# Antibody Fv against a bacterial metal-binding protein

An aspartate on a helix of this bacterial metal-binding protein stood out in the modelled site, met by loops from both chains of the starting antibody. All structures and outcomes here were computed, so every statement about binding reflects a predicted interface rather than a measurement.

Target: MTSIHGHEVLTMMLSNGQSWTIDRLVAAIDEKFGREARFHTCSQEGMTARELVDFLAARGKFIPVEEGFVTHKSKICNH

Starting Fv: VH: QVQLQQPGTELVNPGASLKMSCKTSGYTITFLSSHWVKQTPGQGLEWIGAIYLASGKTSYSQKFKGKATLTTDTSSSTAYMQLSSLTSEDSAVYYCAREWQLDKMYWGQGTSVTVSS VL: QIVLTQSPSSLAVSVGEKVTLSCKSSQSLFDKDDNEDMLAWYQQKSGRSPKLLLHWASERASGVPDRFTGSGSGTDFTLTISSVKAEDLAVYYCQQMLNFTPTFGGGTKLEIK

Predicted complex (target, then binder):
């Protein structure tokens, strides 16, 4: 079973150029990667899409805007 | 401007339950988690728990499992904490804090809860 | 649960003095995803809600004066106030956010002589 790195979600968010809500982001993740997909980062494994969104938010990967949030390429590589 | 509104004071009887609110006012922003913190007068800050808004998962400090229950209502942008089986040890100020991102944490002014002795 | 131990529990200093406050964690707070230590410092003045001073152990939040600096890594962290002002009278708390279970230290009360 292949786990998807959370950076792929950040990359997807950038390619659309739109702002996101939680529900729209989860729907886009499900569409691109499948509803049964699991996600990982360097410190976390086995996350659902919604758990990954909570994790990325807690690590400051989302930038608030007037109607939701975006990300930035600098958030993908923080070293 | 964004503000978190909490009731200023609550006076309750021992043994009762209390559900307190933390309502966001101002322009709409997407909060990603809501946290609750207890502070007894003249004492330190104790993290009670959090609810994470994408998954709906809750996490509680061991001390507050069975005491506190966290919920949210996204349609009204309100976070709730219910405290059960109140005793005088529950008399404290309770802060809500809602996270937009790591360094964008908004704090309420606190609800002062007094459980009559 | 990660335990944070702050020292001293209180101290009193004169305006203009340098102050160093300690926070020790029961386990490393280093985060491999961001290569940062997941420790925050808060200031709480009497009757007020806590105010974020620093996150990532050393990064000042917006509007925080540069006399507040954070240092340390892993398990040992320090908040330094290079020249204390009367307005710095407060209790200072460290907080860890490494996992989804943040906790606070016991606080250090800073008094001005």
């Amino acid at each position: 079973m292949t786990s998807i790195h959370g950076h792929e979600v950040l990359t997807m968010m950038l390619s659309n150029g739109q702002s996101w809500t939680i529900d729209r982001l989860v729907a886009a993740i499900d569409e691109k990667f499948g509803r049964e997909a699991r996600f990982h980062t360097c410190s976390q494994e086995g996350m659902t899409a919604r758990e990954l969104v909570d994790f990325l938010a807690a690590r400051g990967k989302f930038i608030p805007v007037e109607e939701g949030f975006v990300t930035h390429k600098s958030k993908i590589c923080n070293h | 401007q964004v503000q978190l509104q909490q009731p200023g004071t609550e006076l309750v009887n021992p043994g009762a339950s209390l559900k307190m609110s933390c309502k966001t006012s101002g322009y709409t922003i997407t909060f990603l988690s809501s946290h609750w913190v207890k502070q007894t007068p003249g004492q330190g800050l104790e993290w009670i728990g959090a609810i994470y808004l994408a998954s709906g998962k809750t996490s509680y400090s061991q001390k507050f499992k069975g005491k506190a229950t966290l919920t949210t209502d996204t349609s009204s942008s309100t976070a709730y904490m219910q405290l059960s089986s109140l005793t005088s040890e529950d008399s404290a100020v309770y802060y809500c804090a809602r996270e937009w991102q790591l360094d964008k944490m908004y704090w309420g002014q606190g609800t002062s809860v007094t459980v009559s002795s | 649960q990660i335990v944070l131990t702050q020292s001293p529990s209180s101290l009193a200093v004169s305006v203009g003095e340098k102050v160093t406050l300690s926070c020790k964690s029961s386990q490393s707070l280093f985060d491999k995803d961001d290569n940062e230590d997941m420790l925050a410092w808060y200031q709480q003045k009497s009757g007020r809600s806590p105010k974020l001073l620093l996150h990532w152990a050393s990064e000042r939040a917006s509007g925080v004066p540069d006399r507040f600096t954070g240092s340390g890594s892993g398990t040992d962290f320090t908040l330094t106030i290079s020249s204390v002002k009367a307005e710095d009278l407060a209790v200072y708390y460290c907080q860890q956010m490494l996992n989804f279970t943040p906790t606070f230290g016991g606080g250090t009360k800073l008094e001005i002589k």

HC and LC mark the antibody's heavy and light chains, and residues without a prefix belong to the target. Numbering runs sequentially along each chain, not by an antibody scheme. Initially, CDR-H2 and CDR-L3 met that aspartate, D54, while CDR-H1 covered I22, A57, F62 and F69. CDR-H3 rested on P64, and CDR-L1 faced T41 to S43, R59 and K61.

## CDR-L1 and the surfaces at D54 and P64

The first candidate, LC K32R, performed like the starting design in silico and was not kept. Both basic side chains only grazed C42.

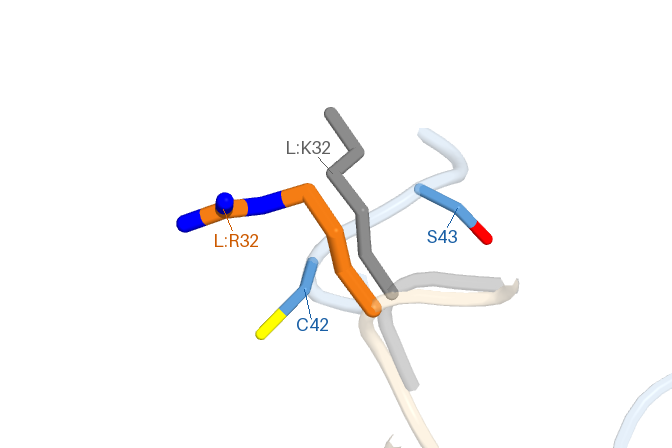
LC K32R is shown near target C42 and S43, with the old side chain gray, the new one orange and target residues blue. Here and below, any dashes link polar atoms that lie close in one sampled model; the text goes by what most predictions agree on, which may be fewer bonds.

HC Y52F with HC Q101S was predicted to bind more tightly and became the current lead. HC 52 stayed against D54 without its hydroxyl, the shorter HC S101 still reached P64, and HC L102 gained contact with G60. A smaller neighbour may have let that leucine settle, but neither change was tested alone.

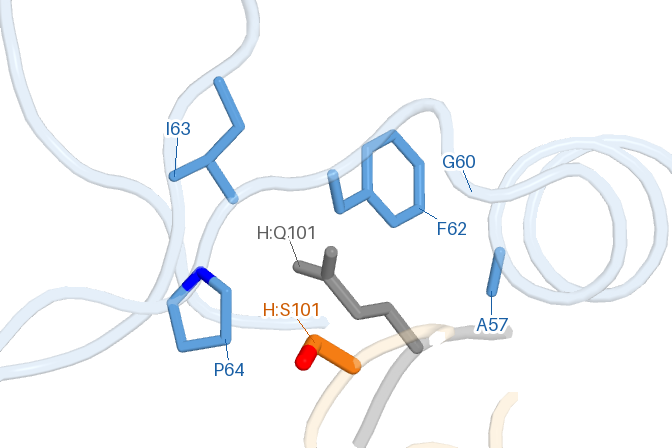
HC Q101S is shown with target A57, G60, F62 and P64.

Adding HC W100P and HC D103E gave a candidate that outperformed the current lead in silico, and both were carried forward. Proline kept tryptophan's contact with P64, although HC S101 lost its own. HC D103 had lacked a steady partner, whereas glutamate formed a salt bridge with K75. Longer reach or a stiffer loop could have contributed.

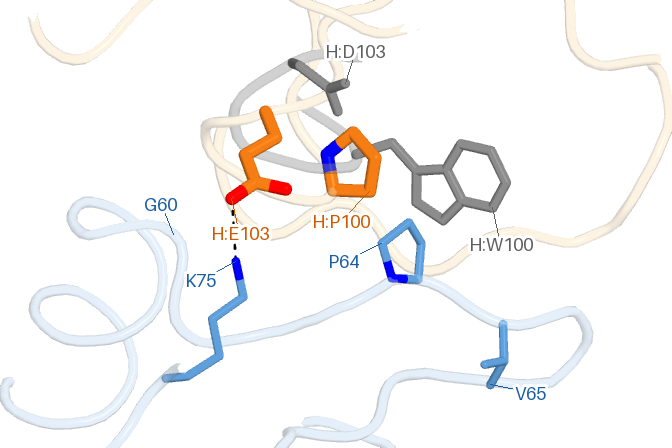
HC W100P and HC D103E appear with target G60, P64, V65 and K75.

## The hydrogen bonds of CDR-H2 and CDR-L1

HC T28N with HC S55T was predicted to bind far more weakly and was dropped. HC 28 only brushed E66 in either form. HC T55 preserved serine's hydrogen bonds to D54 and also pressed against it, while HC K57 stopped packing against E51. The added methyl may have crowded the loop, though these modest shifts hardly explained so large a loss.

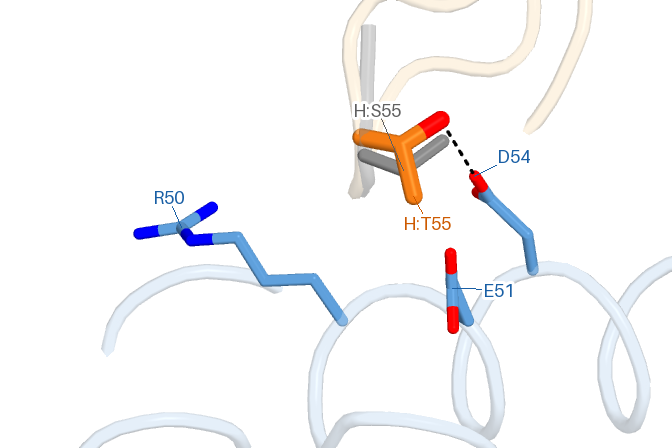
HC S55T is shown with target R50, E51 and D54.

The candidate carrying HC F52H and LC D33E underperformed badly in silico and was discarded. In the current lead, HC F52 lay against D54, and LC D33 hydrogen-bonded to T41, C42, S43 and H79. A more polar ring or a longer acid could have disturbed these contacts, but the candidate could not be placed reliably on the target.

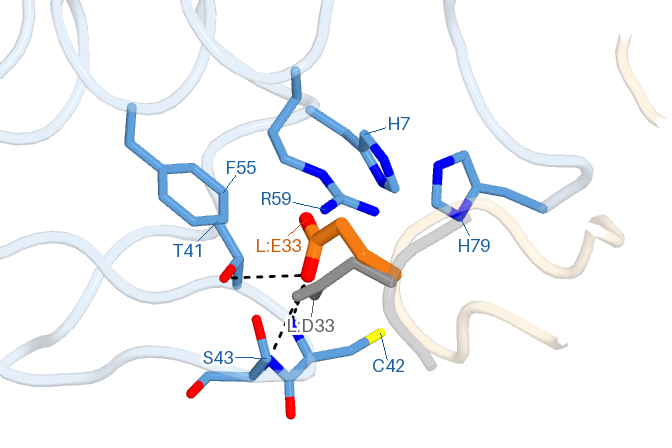
LC D33E appears among target T41, C42, S43, F55 and H79.

HC A54L alone was predicted to bind much more weakly, so alanine stayed. It had nestled against R50 and V53, its backbone hydrogen-bonded to R50 and D54. The leucine variant yielded no trustworthy binding geometry. Such a close backbone approach probably left no room for a bulky side chain.

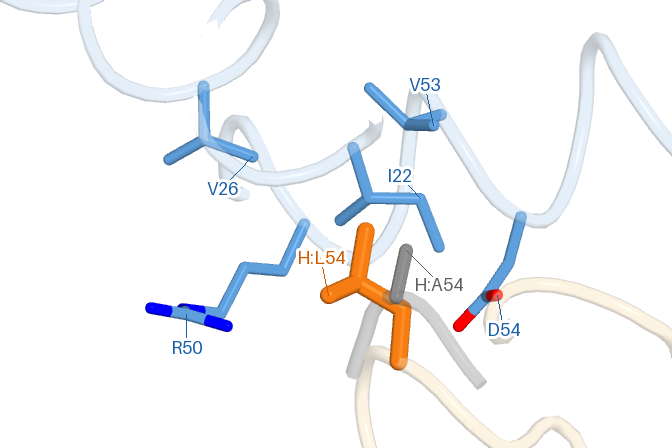
HC A54L is shown with target I22, R50, V53 and D54.

## CDR-L3 and the rim

LC P102S outperformed the current lead in silico and was incorporated. Neither residue touched the target consistently, but HC S101 regained P64. Removing proline's backbone constraint may have acted indirectly on neighbouring loops.

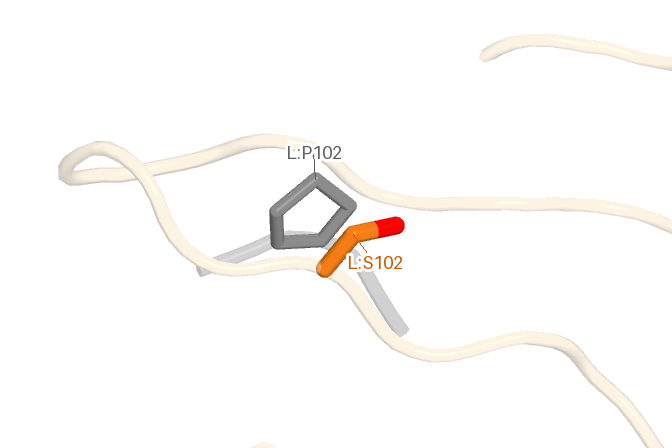
LC P102S is shown with no target residue near enough to draw.

Together, HC F31Y and LC N35K left predicted binding about the same and were not adopted. Either ring at HC 31 merely skimmed I22. LC 35 traded a hydrogen bond to H79 for packing against it, and HC L102 lost R59, suggesting that neither lost interaction was essential.

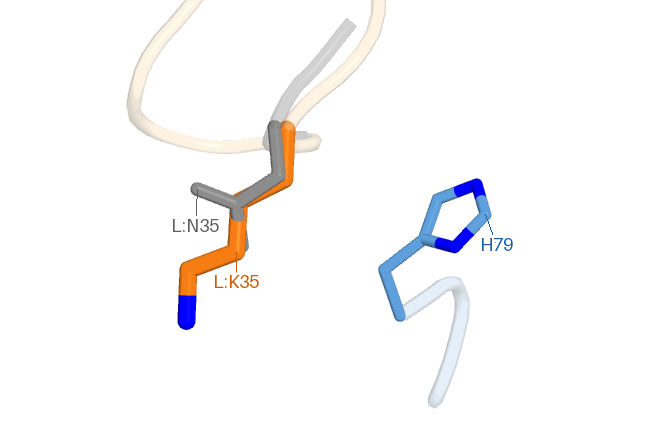
LC N35K is shown beside target H79.

HC L102I with HC K104E roughly matched the current lead in silico and did not replace it. Isoleucine kept leucine's contact with G60 but touched A58 instead of R59, and LC D33 gained a backbone hydrogen bond to H79. HC 104 went from no lasting contact to grazing P64, perhaps too peripheral for its charge reversal to matter.

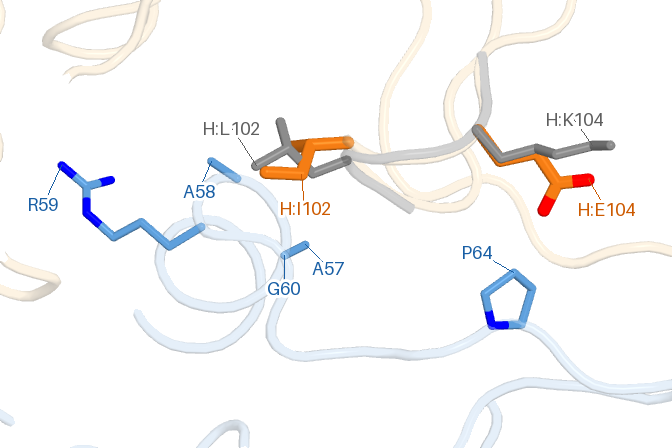
HC L102I and HC K104E appear with target A58, R59, G60 and P64.

## The hydrophobic patch and the rings beside D54

Combining HC L32Y with LC N35K weakened predicted binding, and the pair was dropped. Tyrosine touched I22, A57, F62 and F69, as leucine had, while LC 35 lost its hold on H79. HC T30 shifted from G68 to I22, HC P100 left P64, and HC S55 gained E51. The earlier neutral pairing of LC N35K hinted that tyrosine's bulk was the problem, without proving it.

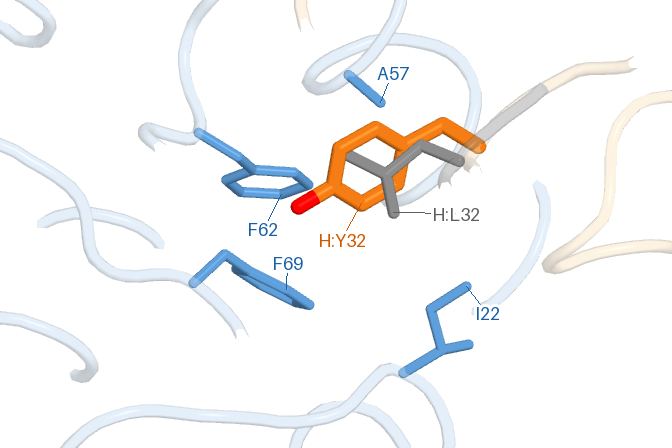
HC L32Y is shown with target I22, A57, F62 and F69.

HC F52K with LC F100Y underperformed by a wide margin in silico and was set aside. Both phenylalanines had rested on D54, with LC F100 also covering F55 and A58. Each change added polarity there, but without a dependable model of the complex the cause remained uncertain.

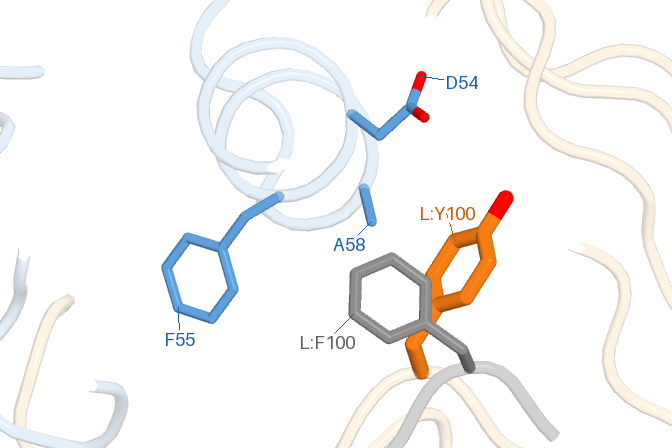
LC F100Y appears with target D54, F55 and A58.

On its own, LC F100P was predicted to bind more weakly and was not retained. Proline held none of the ring's contacts with D54, F55 and A58, and LC W56 lost R59, although HC S55 picked up E51. Proline was probably too short to cover this helix face and may also have reshaped the loop.

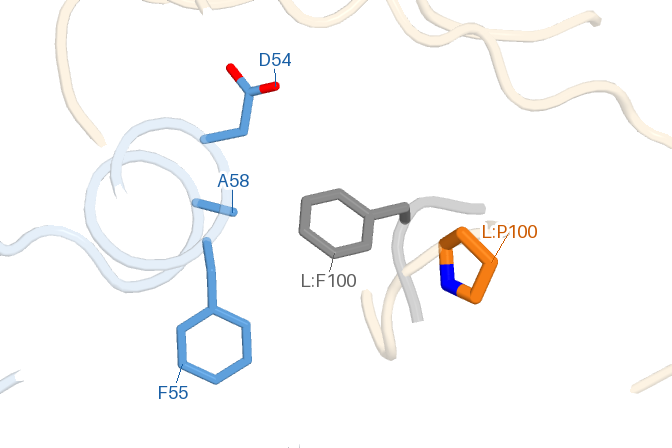
LC F100P is shown against target D54, F55 and A58.

HC F52K, now alone, greatly underperformed in silico, so phenylalanine remained. Lysine still lay against D54 but formed no salt bridge, and packing against R59 passed from LC W56 to LC D34. The likely cost was replacing a flat, nonpolar ring with a flexible, partly buried charge, even beside an acid.

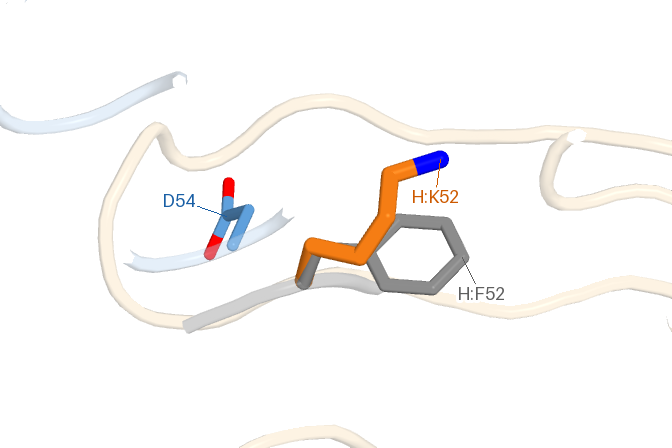
HC F52K is shown beside target D54.

The candidate with HC L32I and HC F52W was predicted to bind more weakly and was dropped. Tryptophan kept D54 and added A58, and HC T30 gained I22. Isoleucine, however, kept only A57, losing I22, F62 and F69. Branching nearer the backbone may have spoiled its reach into the patch, though tryptophan's effect could not be separated.

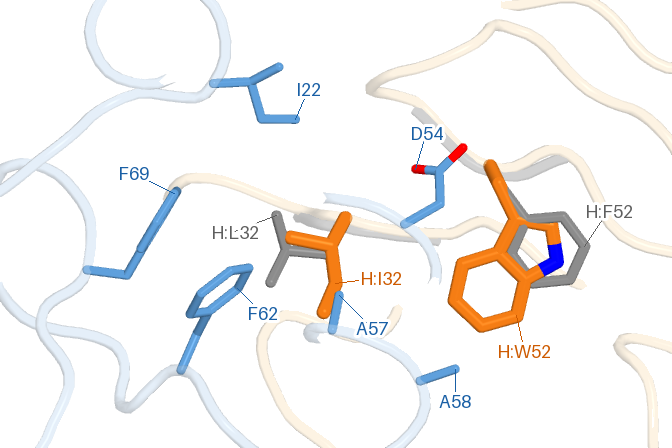
HC L32I and HC F52W appear with target I22, D54, A57, A58, F62 and F69.

## CDR-H1 and the light-chain loops

HC I29P with HC T30P made no clear difference in silico, and the current lead stood. HC 29 lost P64, while HC 30 kept G68 but lost F69. New contacts, HC A54 with I22 and HC S55 with E51, may have compensated.

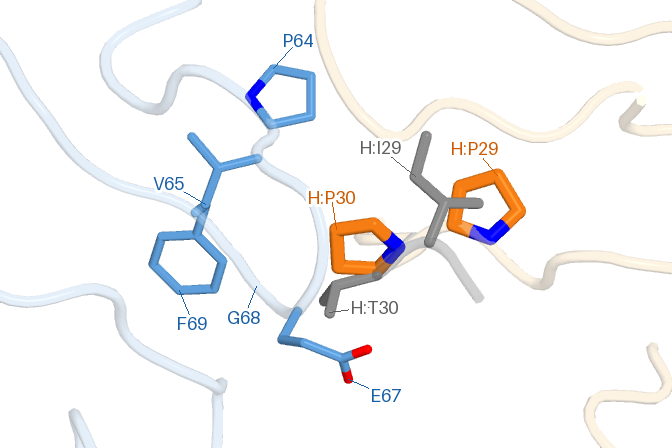
HC I29P and HC T30P are shown with target P64, G68 and F69.

LC K32S was predicted to bind about as tightly as the current lead and was not kept. Lysine had only brushed C42, S43 and H79, and serine brushed the first two. As with arginine, side-chain identity seemed to matter little here.

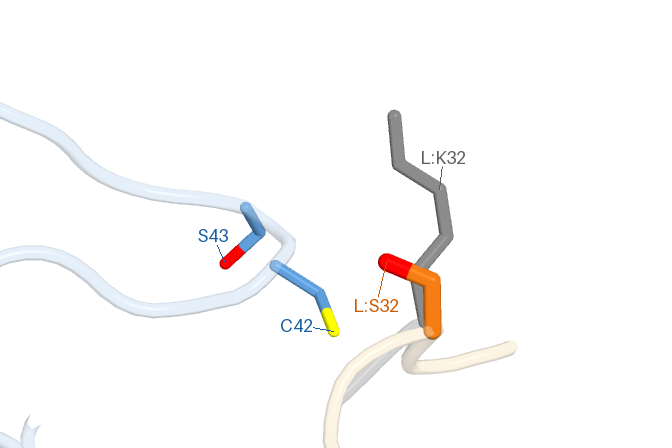
LC K32S appears near target C42 and S43.

HC L32I with LC F100V underperformed severely in silico and was discarded. Isoleucine again held only A57, and valine lost the ring's contacts with D54, F55 and A58. HC T30 also left G68 and LC W56 left R59, while HC S55 gained E51. Thinning two hydrophobic contact areas at once plausibly explained the large decline.

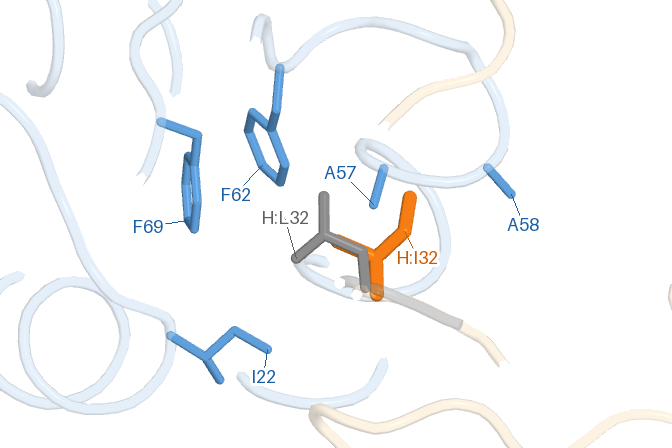
HC L32I is shown with target I22, A57, F62 and F69.

## The whole interface

The best design combined HC Y52F, HC W100P, HC Q101S, HC D103E and LC P102S. It was predicted to bind far more tightly than the start, with a confidently modelled interface.

Final Fv: VH: QVQLQQPGTELVNPGASLKMSCKTSGYTITFLSSHWVKQTPGQGLEWIGAIFLASGKTSYSQKFKGKATLTTDTSSSTAYMQLSSLTSEDSAVYYCAREPSLEKMYWGQGTSVTVSS VL: QIVLTQSPSSLAVSVGEKVTLSCKSSQSLFDKDDNEDMLAWYQQKSGRSPKLLLHWASERASGVPDRFTGSGSGTDFTLTISSVKAEDLAVYYCQQMLNFTSTFGGGTKLEIK

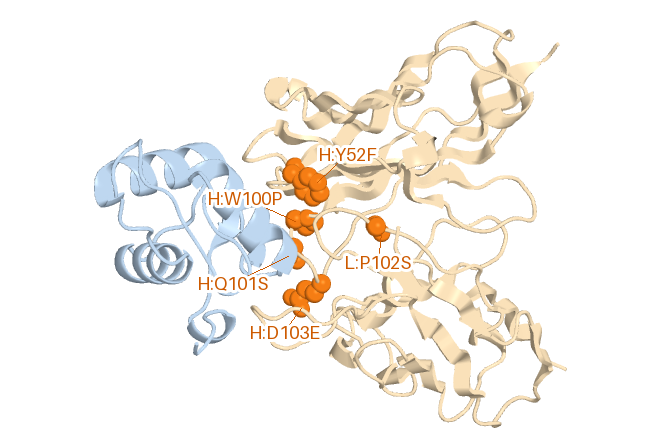
The final complex shows the target in pale blue, the binder in pale orange and the changed side chains as orange spheres.

The predictions favored covering the D54 helix with phenylalanines at HC 52 and LC 100, alongside a small alanine at HC 54 and a hydrogen-bonding serine at HC 55. They favored leucine at HC 32 to span I22, A57, F62 and F69, although HC 32 and HC 55 were changed only in pairs. LC D33 supplied hydrogen bonds around T41 to S43. Salt bridges from HC K57 to E51, LC D31 to R59 and LC D34 to K61 persisted but were never varied.

Compact HC P100 and HC S101 sufficed over P64, and serine was favored over proline at LC 102. The bridge from HC E103 to K75 was absent from the final model, so its value remained uncertain. Peripheral positions such as LC 32 tolerated change. The predictions argued against bulk at HC 54, lysine at HC 52 and removing the ring at LC 100.